Engineer: This site mixes oily side chains with acidic and basic ones, so a binder must cover nonpolar surface without stranding charges away from water. The target is a stress-response A/B barrel domain-containing protein from Acidobacteriota, and the binder is a nanobody.

Target: MAVIMRLVQQFEHSKREEFIALEKQFAALEHRGILPRGERLIPISSRDPGNTLIWQASFKDLCAAQAALKLFETNPEHTELAHKQKHFFKDAWIEFYEVLEC

Starting binder: EVQLVESGGGLVQPGGSLTLSCAASGFTFSSAVMAWYRQAPGKKRELVAGILGNGTTFYMDSVKGRFTISRDNAKNSVYLQMNSLRAEDTAVYYCARHIGRRLSPGSFGHWGQGTLVTVSS

Folding the sequences together gives this model.
Amino acid sequence: MAVIMRLVQQFEHSKREEFIALEKQFAALEHRGILPRGERLIPISSRDPGNTLIWQASFKDLCAAQAALKLFETNPEHTELAHKQKHFFKDAWIEFYEVLEC
Amino acid sequence: EVQLVESGGGLVQPGGSLTLSCAASGFTFSSAVMAWYRQAPGKKRELVAGILGNGTTFYMDSVKGRFTISRDNAKNSVYLQMNSLRAEDTAVYYCARHIGRRLSPGSFGHWGQGTLVTVSS
């Protein structure tokens, strides 16, 4: 069953530019094939406040998504960027969705 | 506000067992991905185990087969059963809502104080 992983990330309003600059560095790792490639979403009309940036990616199954979580914990380039970005978070959490095939 | 209170740490001999508990509040617990992390002296905080809202679990290789994560949604609680403890398991253990990136103490206030586990003869 295909799954969507969402990293829901709320940054401090005053740190928008810094937060996005680091997200672009994460995207560079994704383009190099080091991390799973995902989309970055900013609210236009949503229950999420305007200081939200969602990263989401599709995985073939939950096992693949869990392997990505382990990679985030063990990859040193990811870890270095995550440590830099942590200072700009207001809140964050992760969500998983199954894709309903119709 | 998010609150996480860990308990159950202590001194234990190699090969021994401990159960850690985490009481959570301030968010919708039943849908959250919850995790245990640990930080050994002089080391970076590392993920130990995680549990999804549907009860599915995952473990880092260093603890797989020895540790069991569980949750009780009625009590808003997460547990870590640690068996066959080794000296290398000595660390402060933290529970947290998993955010998909490495968590660090104090970056946005979603850490408890942790509970110390010491494995020593």

Analyst: All structures and binding effects here are computed, and would take experiments to confirm. Numbering runs sequentially along each chain, with no antibody scheme.

Engineer: How does P105D, in CDR3, look for binding?

Analyst: Promising: predicted binding improves. Binder Pro105 has no steady contact, whereas Asp105 forms a salt bridge with Lys86 on a target helix. That charge pairing plausibly explains the gain, and this design becomes the current lead.

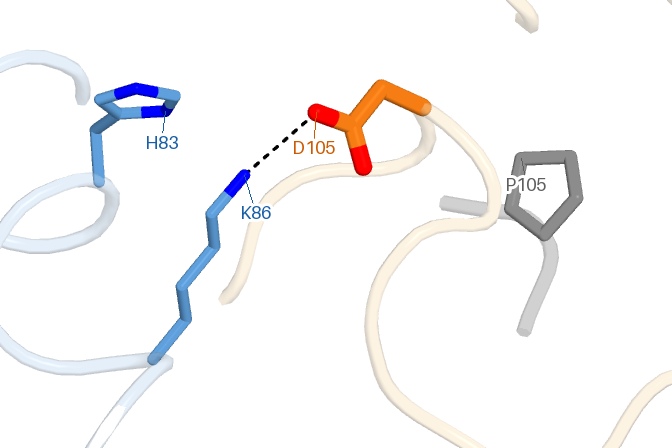
P105D near target His83 and Lys86, with the old binder laid onto the new pose, the old side chain gray, the new one orange and target residues blue. Only one of the repeated predictions is pictured each time, with dashes for its possible hydrogen bonds; a bond that most other predictions lack is treated as absent in the text.

Engineer: Would L52Y with R101N make a stronger or a weaker candidate?

Analyst: Weaker, the prediction suggests. In CDR2, Tyr52 keeps leucine's contacts with target Leu62 and Phe96 and adds a hydrogen bond to Gln66. In CDR3, Arg101 lies against target Leu7, Phe26, Trp55 and His78 and pairs with Glu23 and Glu30. The short, neutral Asn101 instead meets target Phe72 and makes a backbone hydrogen bond with His78.

Binder Arg102 takes over target Glu23 and Phe26, but binder Leu47, Phe58 and Tyr59 lose contacts. Removing Arg101 may be the cost, though neither change is isolated.

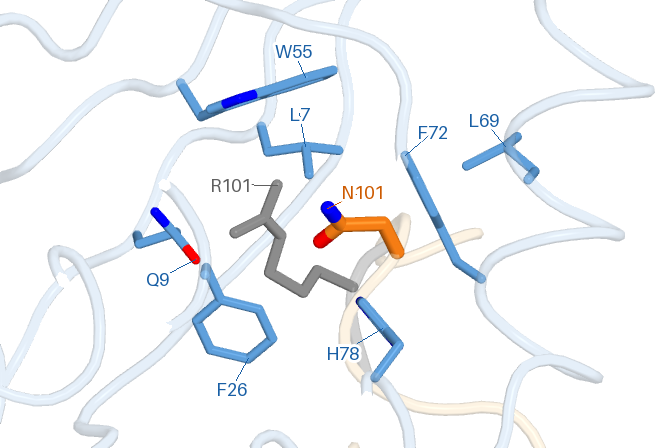
R101N with target Leu7, Gln9, Phe26, Trp55, Phe72 and His78.

Engineer: Is binding lower or higher after L52Q alone?

Analyst: Much lower, by prediction. Binder Leu52 rests on target Leu62 and Phe96, and with glutamine the complex cannot be placed reliably. A polar amide probably suits that oily patch poorly.

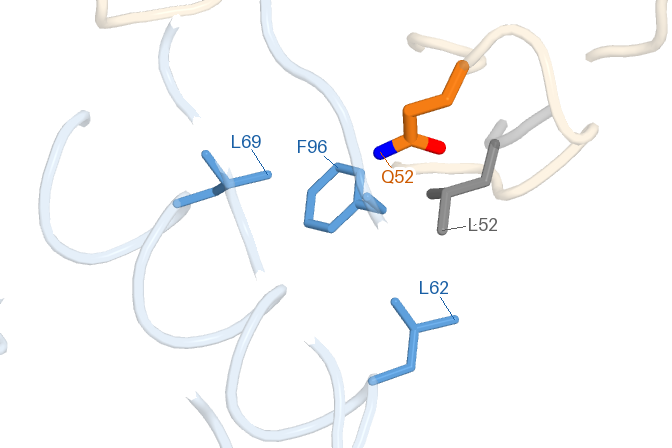
L52Q with target Leu62, Leu69 and Phe96.

Engineer: Summarise the binding consequence of F58L with S107Q.

Analyst: Sharply reduced predicted binding. In the current lead, CDR2's Phe58 covers target Gln66 and Leu69, and CDR3's Ser107 hydrogen-bonds to target Lys86. The variant has no dependable pose, so contacts cannot show whether the lost ring or the longer glutamine is responsible.

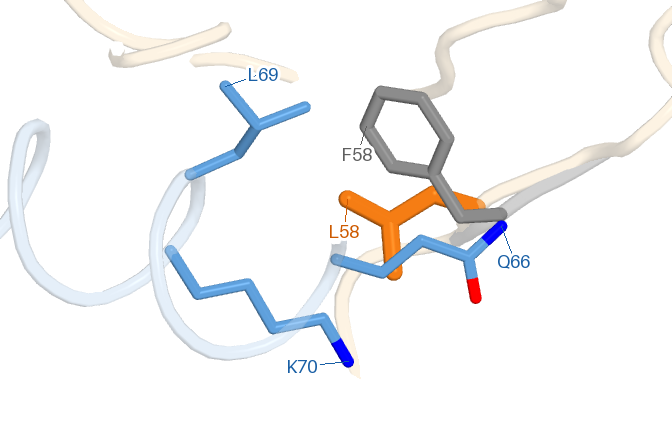
F58L laid onto the earlier design's pose, with target Gln66, Leu69 and Lys70.

Engineer: How do V33K and Y59F look together?

Analyst: Very poor; modelled binding deteriorates greatly. Val33 in CDR1 touches Ile94 and Phe96 on a target strand, while binder Tyr59 makes a backbone hydrogen bond with target Lys70. No trustworthy arrangement emerges afterwards. Phenylalanine could keep a backbone bond, so a charge against nonpolar surface is the likelier problem, though that is inference.

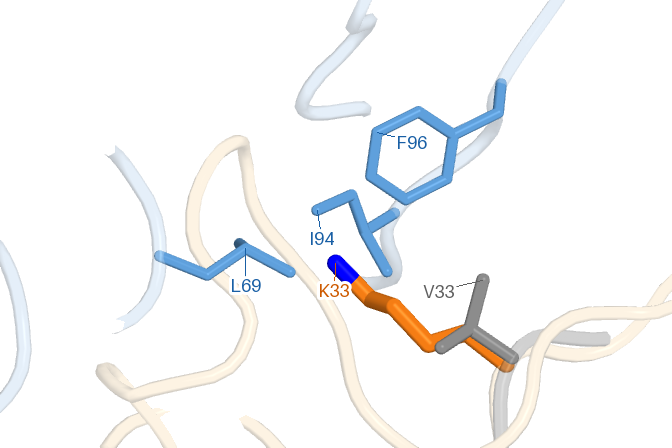
V33K laid onto the earlier design's pose, with target Leu69, Ile94 and Phe96.

Engineer: Would G100Y be a stronger or a weaker candidate?

Analyst: Weaker, as modelled. Gly100 in CDR3 only grazes target Leu7, Leu69, Phe72 and Ile94. Tyrosine reaches target Leu7 and hydrogen-bonds to Gln9, but binder Val33, Leu47 and Phe58 lose contact with target Ile94, Glu73 and Leu69, respectively. The ring may prop the surfaces apart.

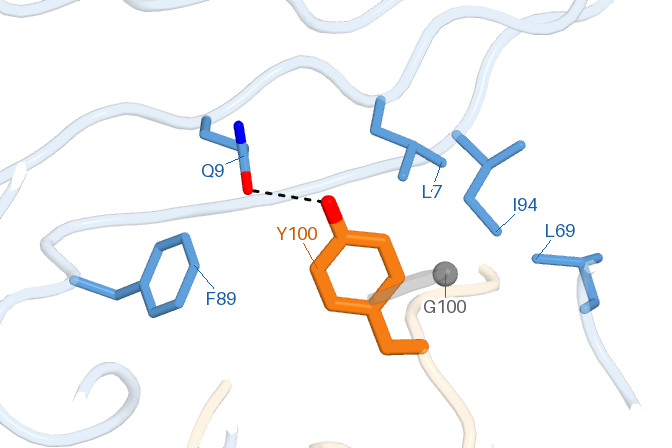
G100Y with target Leu7, Gln9, Leu69, Phe89 and Ile94.

Engineer: Is binding lower or higher after V33I with L103S?

Analyst: Far lower, in the prediction. Binder Ile33 still meets target Ile94 and Phe96. In CDR3, Leu103 sits against target Thr79, Ala82 and His83, whereas Ser103 merely brushes target Glu73. Binder Arg102 gains contact with target Phe89, and binder Arg97 leaves target Trp93. Extra bulk at 33 or lost packing at 103 could each contribute.

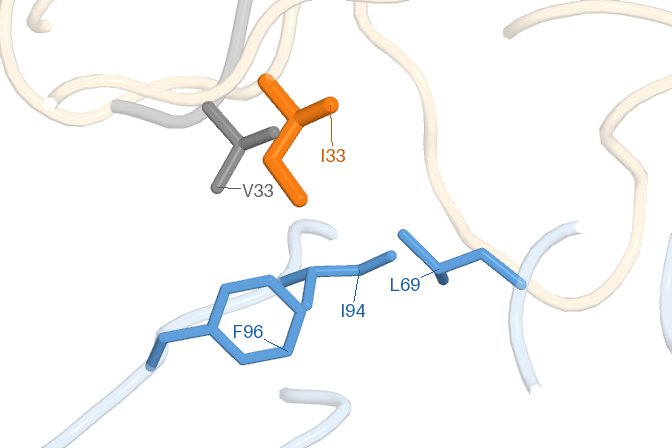
V33I with target Leu69, Ile94 and Phe96.

Engineer: Summarise what L103S does when paired with R102G.

Analyst: Enhanced binding is predicted, and both changes join the current lead. Binder Arg102 gives up a salt bridge with target Glu73, leaving a glycine that skims target His78 and Ala82. Binder Ser103 again loses leucine's packing. These contacts do not explain the gain, although glycine might let the loop relax. Serine at 103 is evidently acceptable in this pairing.

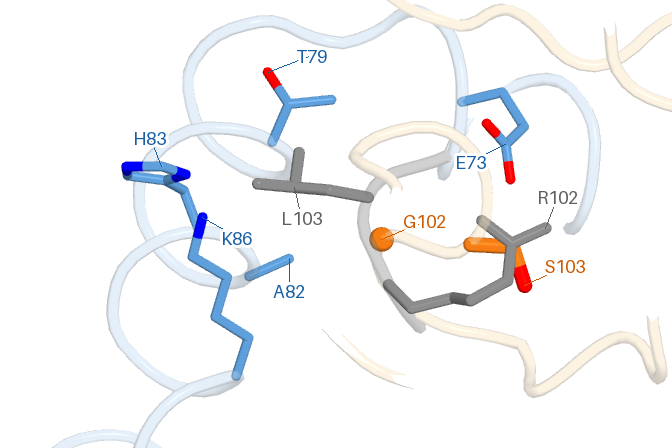
R102G and L103S with target Glu73, Thr79, Ala82, His83 and Lys86.

Engineer: How does H98L look for binding?

Analyst: Favorable: computed binding improves, and the change is kept. His98 in CDR3 hardly engages the target, while leucine settles against the target's helical Leu69 and strand residue Ile94. A nonpolar side chain seems a better match for that pair. Binder framework residue Tyr37 also gains a hydrogen bond to target Glu73, and binder Phe58 reaches target Lys70.

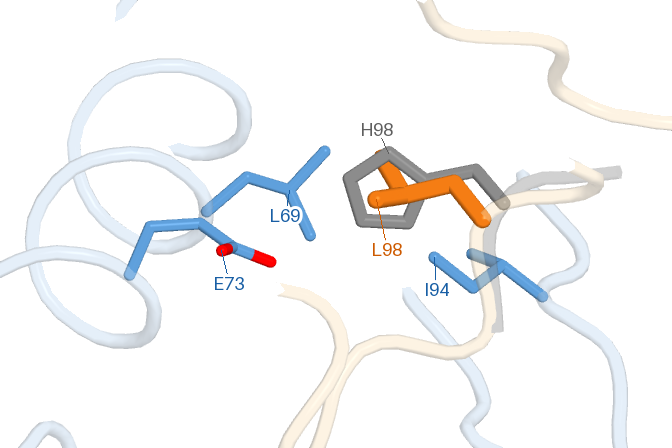
H98L with target Leu69, Glu73 and Ile94.

Engineer: Would R97H with R101Y be stronger or weaker?

Analyst: Much weaker, it seems from the prediction. Arg97 in CDR3 forms a salt bridge with target Asp91 and a hydrogen bond to the Ala92 backbone; histidine keeps neither. Binder Tyr101 still contacts target Leu7 and Phe26 and adds Ala82 and Phe89, but loses the Glu23 salt bridge and the hydrogen bonds to Gln9 and His78. Ring packing apparently cannot replace these polar links, though each change's share is unknown.

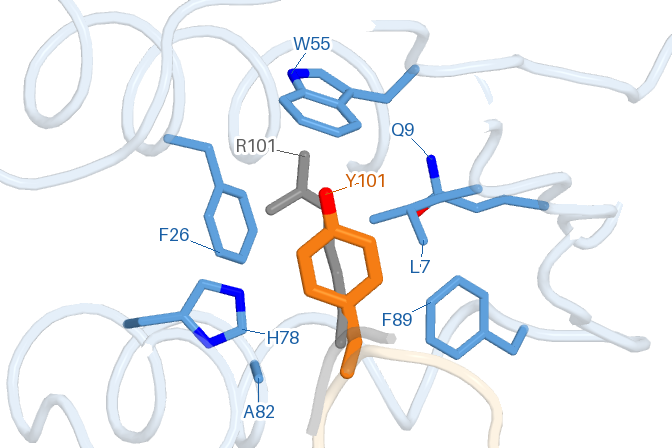
R101Y with target Leu7, Gln9, Phe26, His78, Ala82 and Phe89.

Engineer: Is binding lower or higher after L52F with L98F?

Analyst: Lower, as computed. Binder Phe52 adds target Gln66 and Leu69 to leucine's contacts. Binder Phe98 keeps target Leu69 but trades Ile94 for Glu73, and binder Arg101 loses its hydrogen bonds to target Gln9 and His78. One or both rings may be too bulky to leave CDR3 seated as before.

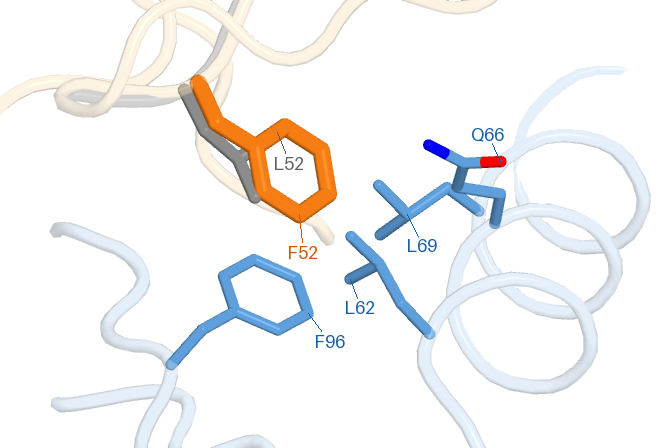
L52F with target Leu62, Gln66, Leu69 and Phe96.

Engineer: Summarise the consequence of T56I with S107G.

Analyst: Enhanced predicted binding, so both enter the current lead. Ile56 in CDR2 touches target Leu62 as threonine does, with a more nonpolar surface. Binder Gly107, like the serine it replaces, makes only glancing contact. Binder Ser103 and Ser104 gain hydrogen bonds to target Glu73, and binder Arg97 regains target Trp93, while binder Arg101 and Asp105 lose hydrogen bonds to target His78 and His83, respectively. Better burial, a resettled loop or both could account for the gain.

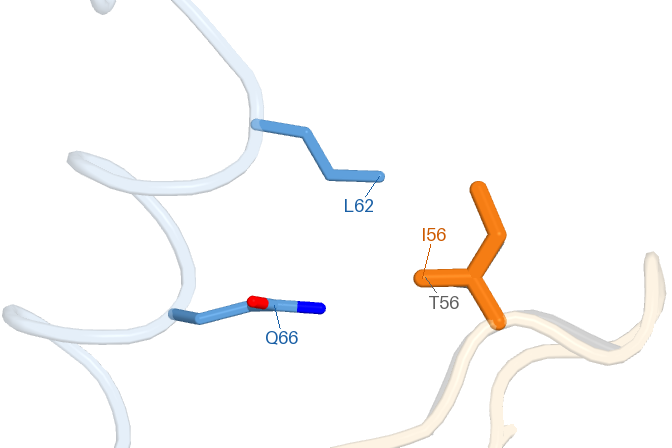
T56I with target Leu62 and Gln66.

Engineer: How does Y59K with R97N look?

Analyst: Poor; binding is expected to deteriorate. Binder Lys59 preserves the backbone hydrogen bond with target Lys70. Binder Asn97 loses arginine's links to target Asp91 and Ala92 and scarcely reaches Trp93, and binder Leu98 slips off target Ile94. That points toward position 97 without isolating it.

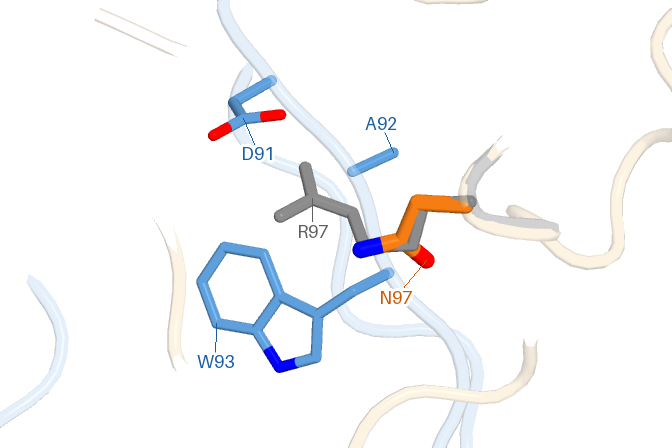
R97N with target Asp91, Ala92 and Trp93.

Engineer: Would G100I make a stronger or a weaker candidate?

Analyst: Weaker, according to the prediction. Where glycine makes little contact, isoleucine presses against target Met5, Leu7, Trp55, Phe72 and Ile94. However, binder Tyr37 loses its packing against target Glu73, and binder Arg97 loses target Ala92 and Trp93. As with tyrosine, filling this space seems to dislodge contacts elsewhere.

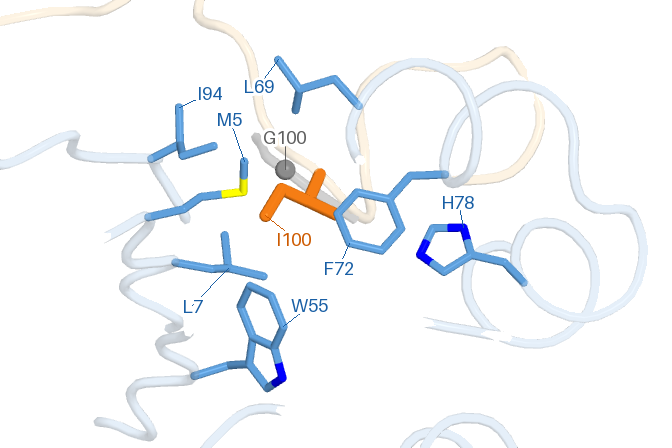
G100I with target Met5, Leu7, Trp55, Phe72 and Ile94.

Engineer: Is binding lower or higher after F108I?

Analyst: Lower, as modelled. At this CDR3 position both side chains touch target Lys86, Phe89 and Asp91. Binder Asp105 regains a hydrogen bond to target His83, but binder Gly106 loses backbone bonds with target His83 and Lys86, and binder Leu98 leaves target Ile94. The flat ring may support the loop's shape better than a branched chain.

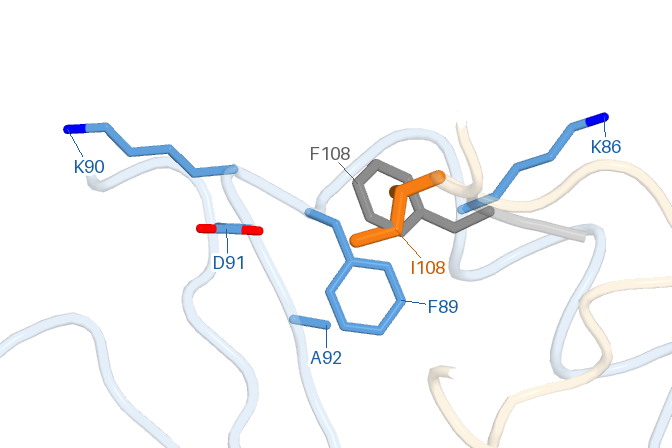
F108I with target Lys86, Phe89, Lys90, Asp91 and Ala92.

Engineer: Summarise the binding consequence of R101D.

Analyst: Greatly reduced predicted binding. Binder Arg101 lies along target Leu7, Phe26 and His78, bonding to Gln9 and Glu23 despite the like charge of Arg40 nearby. Aspartate holds no steady contact, and the binder sits differently. It is probably too short for that packing and repelled by target Glu23.

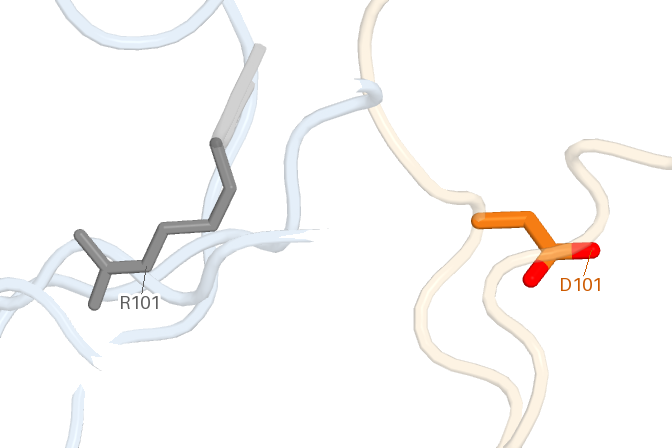
R101D with the old binder laid onto the new pose and no target residue close enough to draw.

Engineer: Which design ranks best overall?

Analyst: The one carrying T56I, H98L, R102G, L103S, P105D and S107G. It is predicted to bind far better than the start, with a confidently modelled interface.

Its sequence: EVQLVESGGGLVQPGGSLTLSCAASGFTFSSAVMAWYRQAPGKKRELVAGILGNGITFYMDSVKGRFTISRDNAKNSVYLQMNSLRAEDTAVYYCARLIGRGSSDGGFGHWGQGTLVTVSS

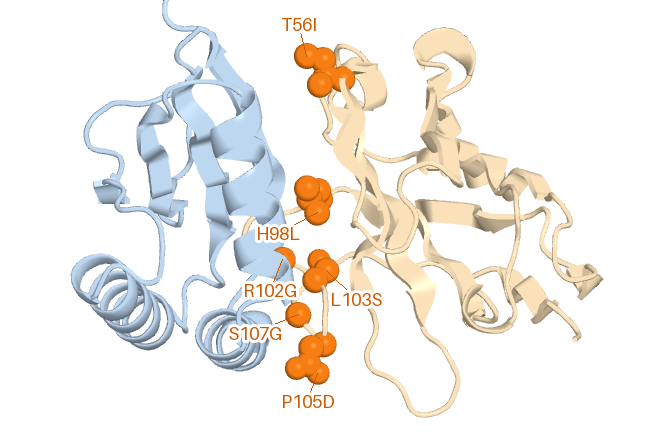
The whole final complex, with the target pale blue, the binder pale orange and side chains that differ from the start as orange spheres.

Engineer: What does this target want from a binder?

Analyst: The predictions favor long, positive side chains at binder positions 97 and 101, where arginines reach target Asp91 and Glu23. Only 101 has support from a change made alone. They also favor aspartate at binder position 105, near target His83 and Lys86, although its salt bridge is absent from the final model.

The target's oily surface of Leu62, Leu69, Ile94 and Phe96 is best matched by binder Val33, Leu52, Ile56, Phe58 and Leu98, and target Phe89 by the ring of binder Phe108. Glycine is preferred at binder position 100. Small residues at 102, 103 and 107 also fare well, though their evidence, like that for Ile56, comes from paired changes.

The predictions argue against polar side chains on the oily patch, an acid at binder position 101, bulk at 100, and rings at 52 and 98 together. On this surface, a larger side chain can add contacts of its own while costing the binder others.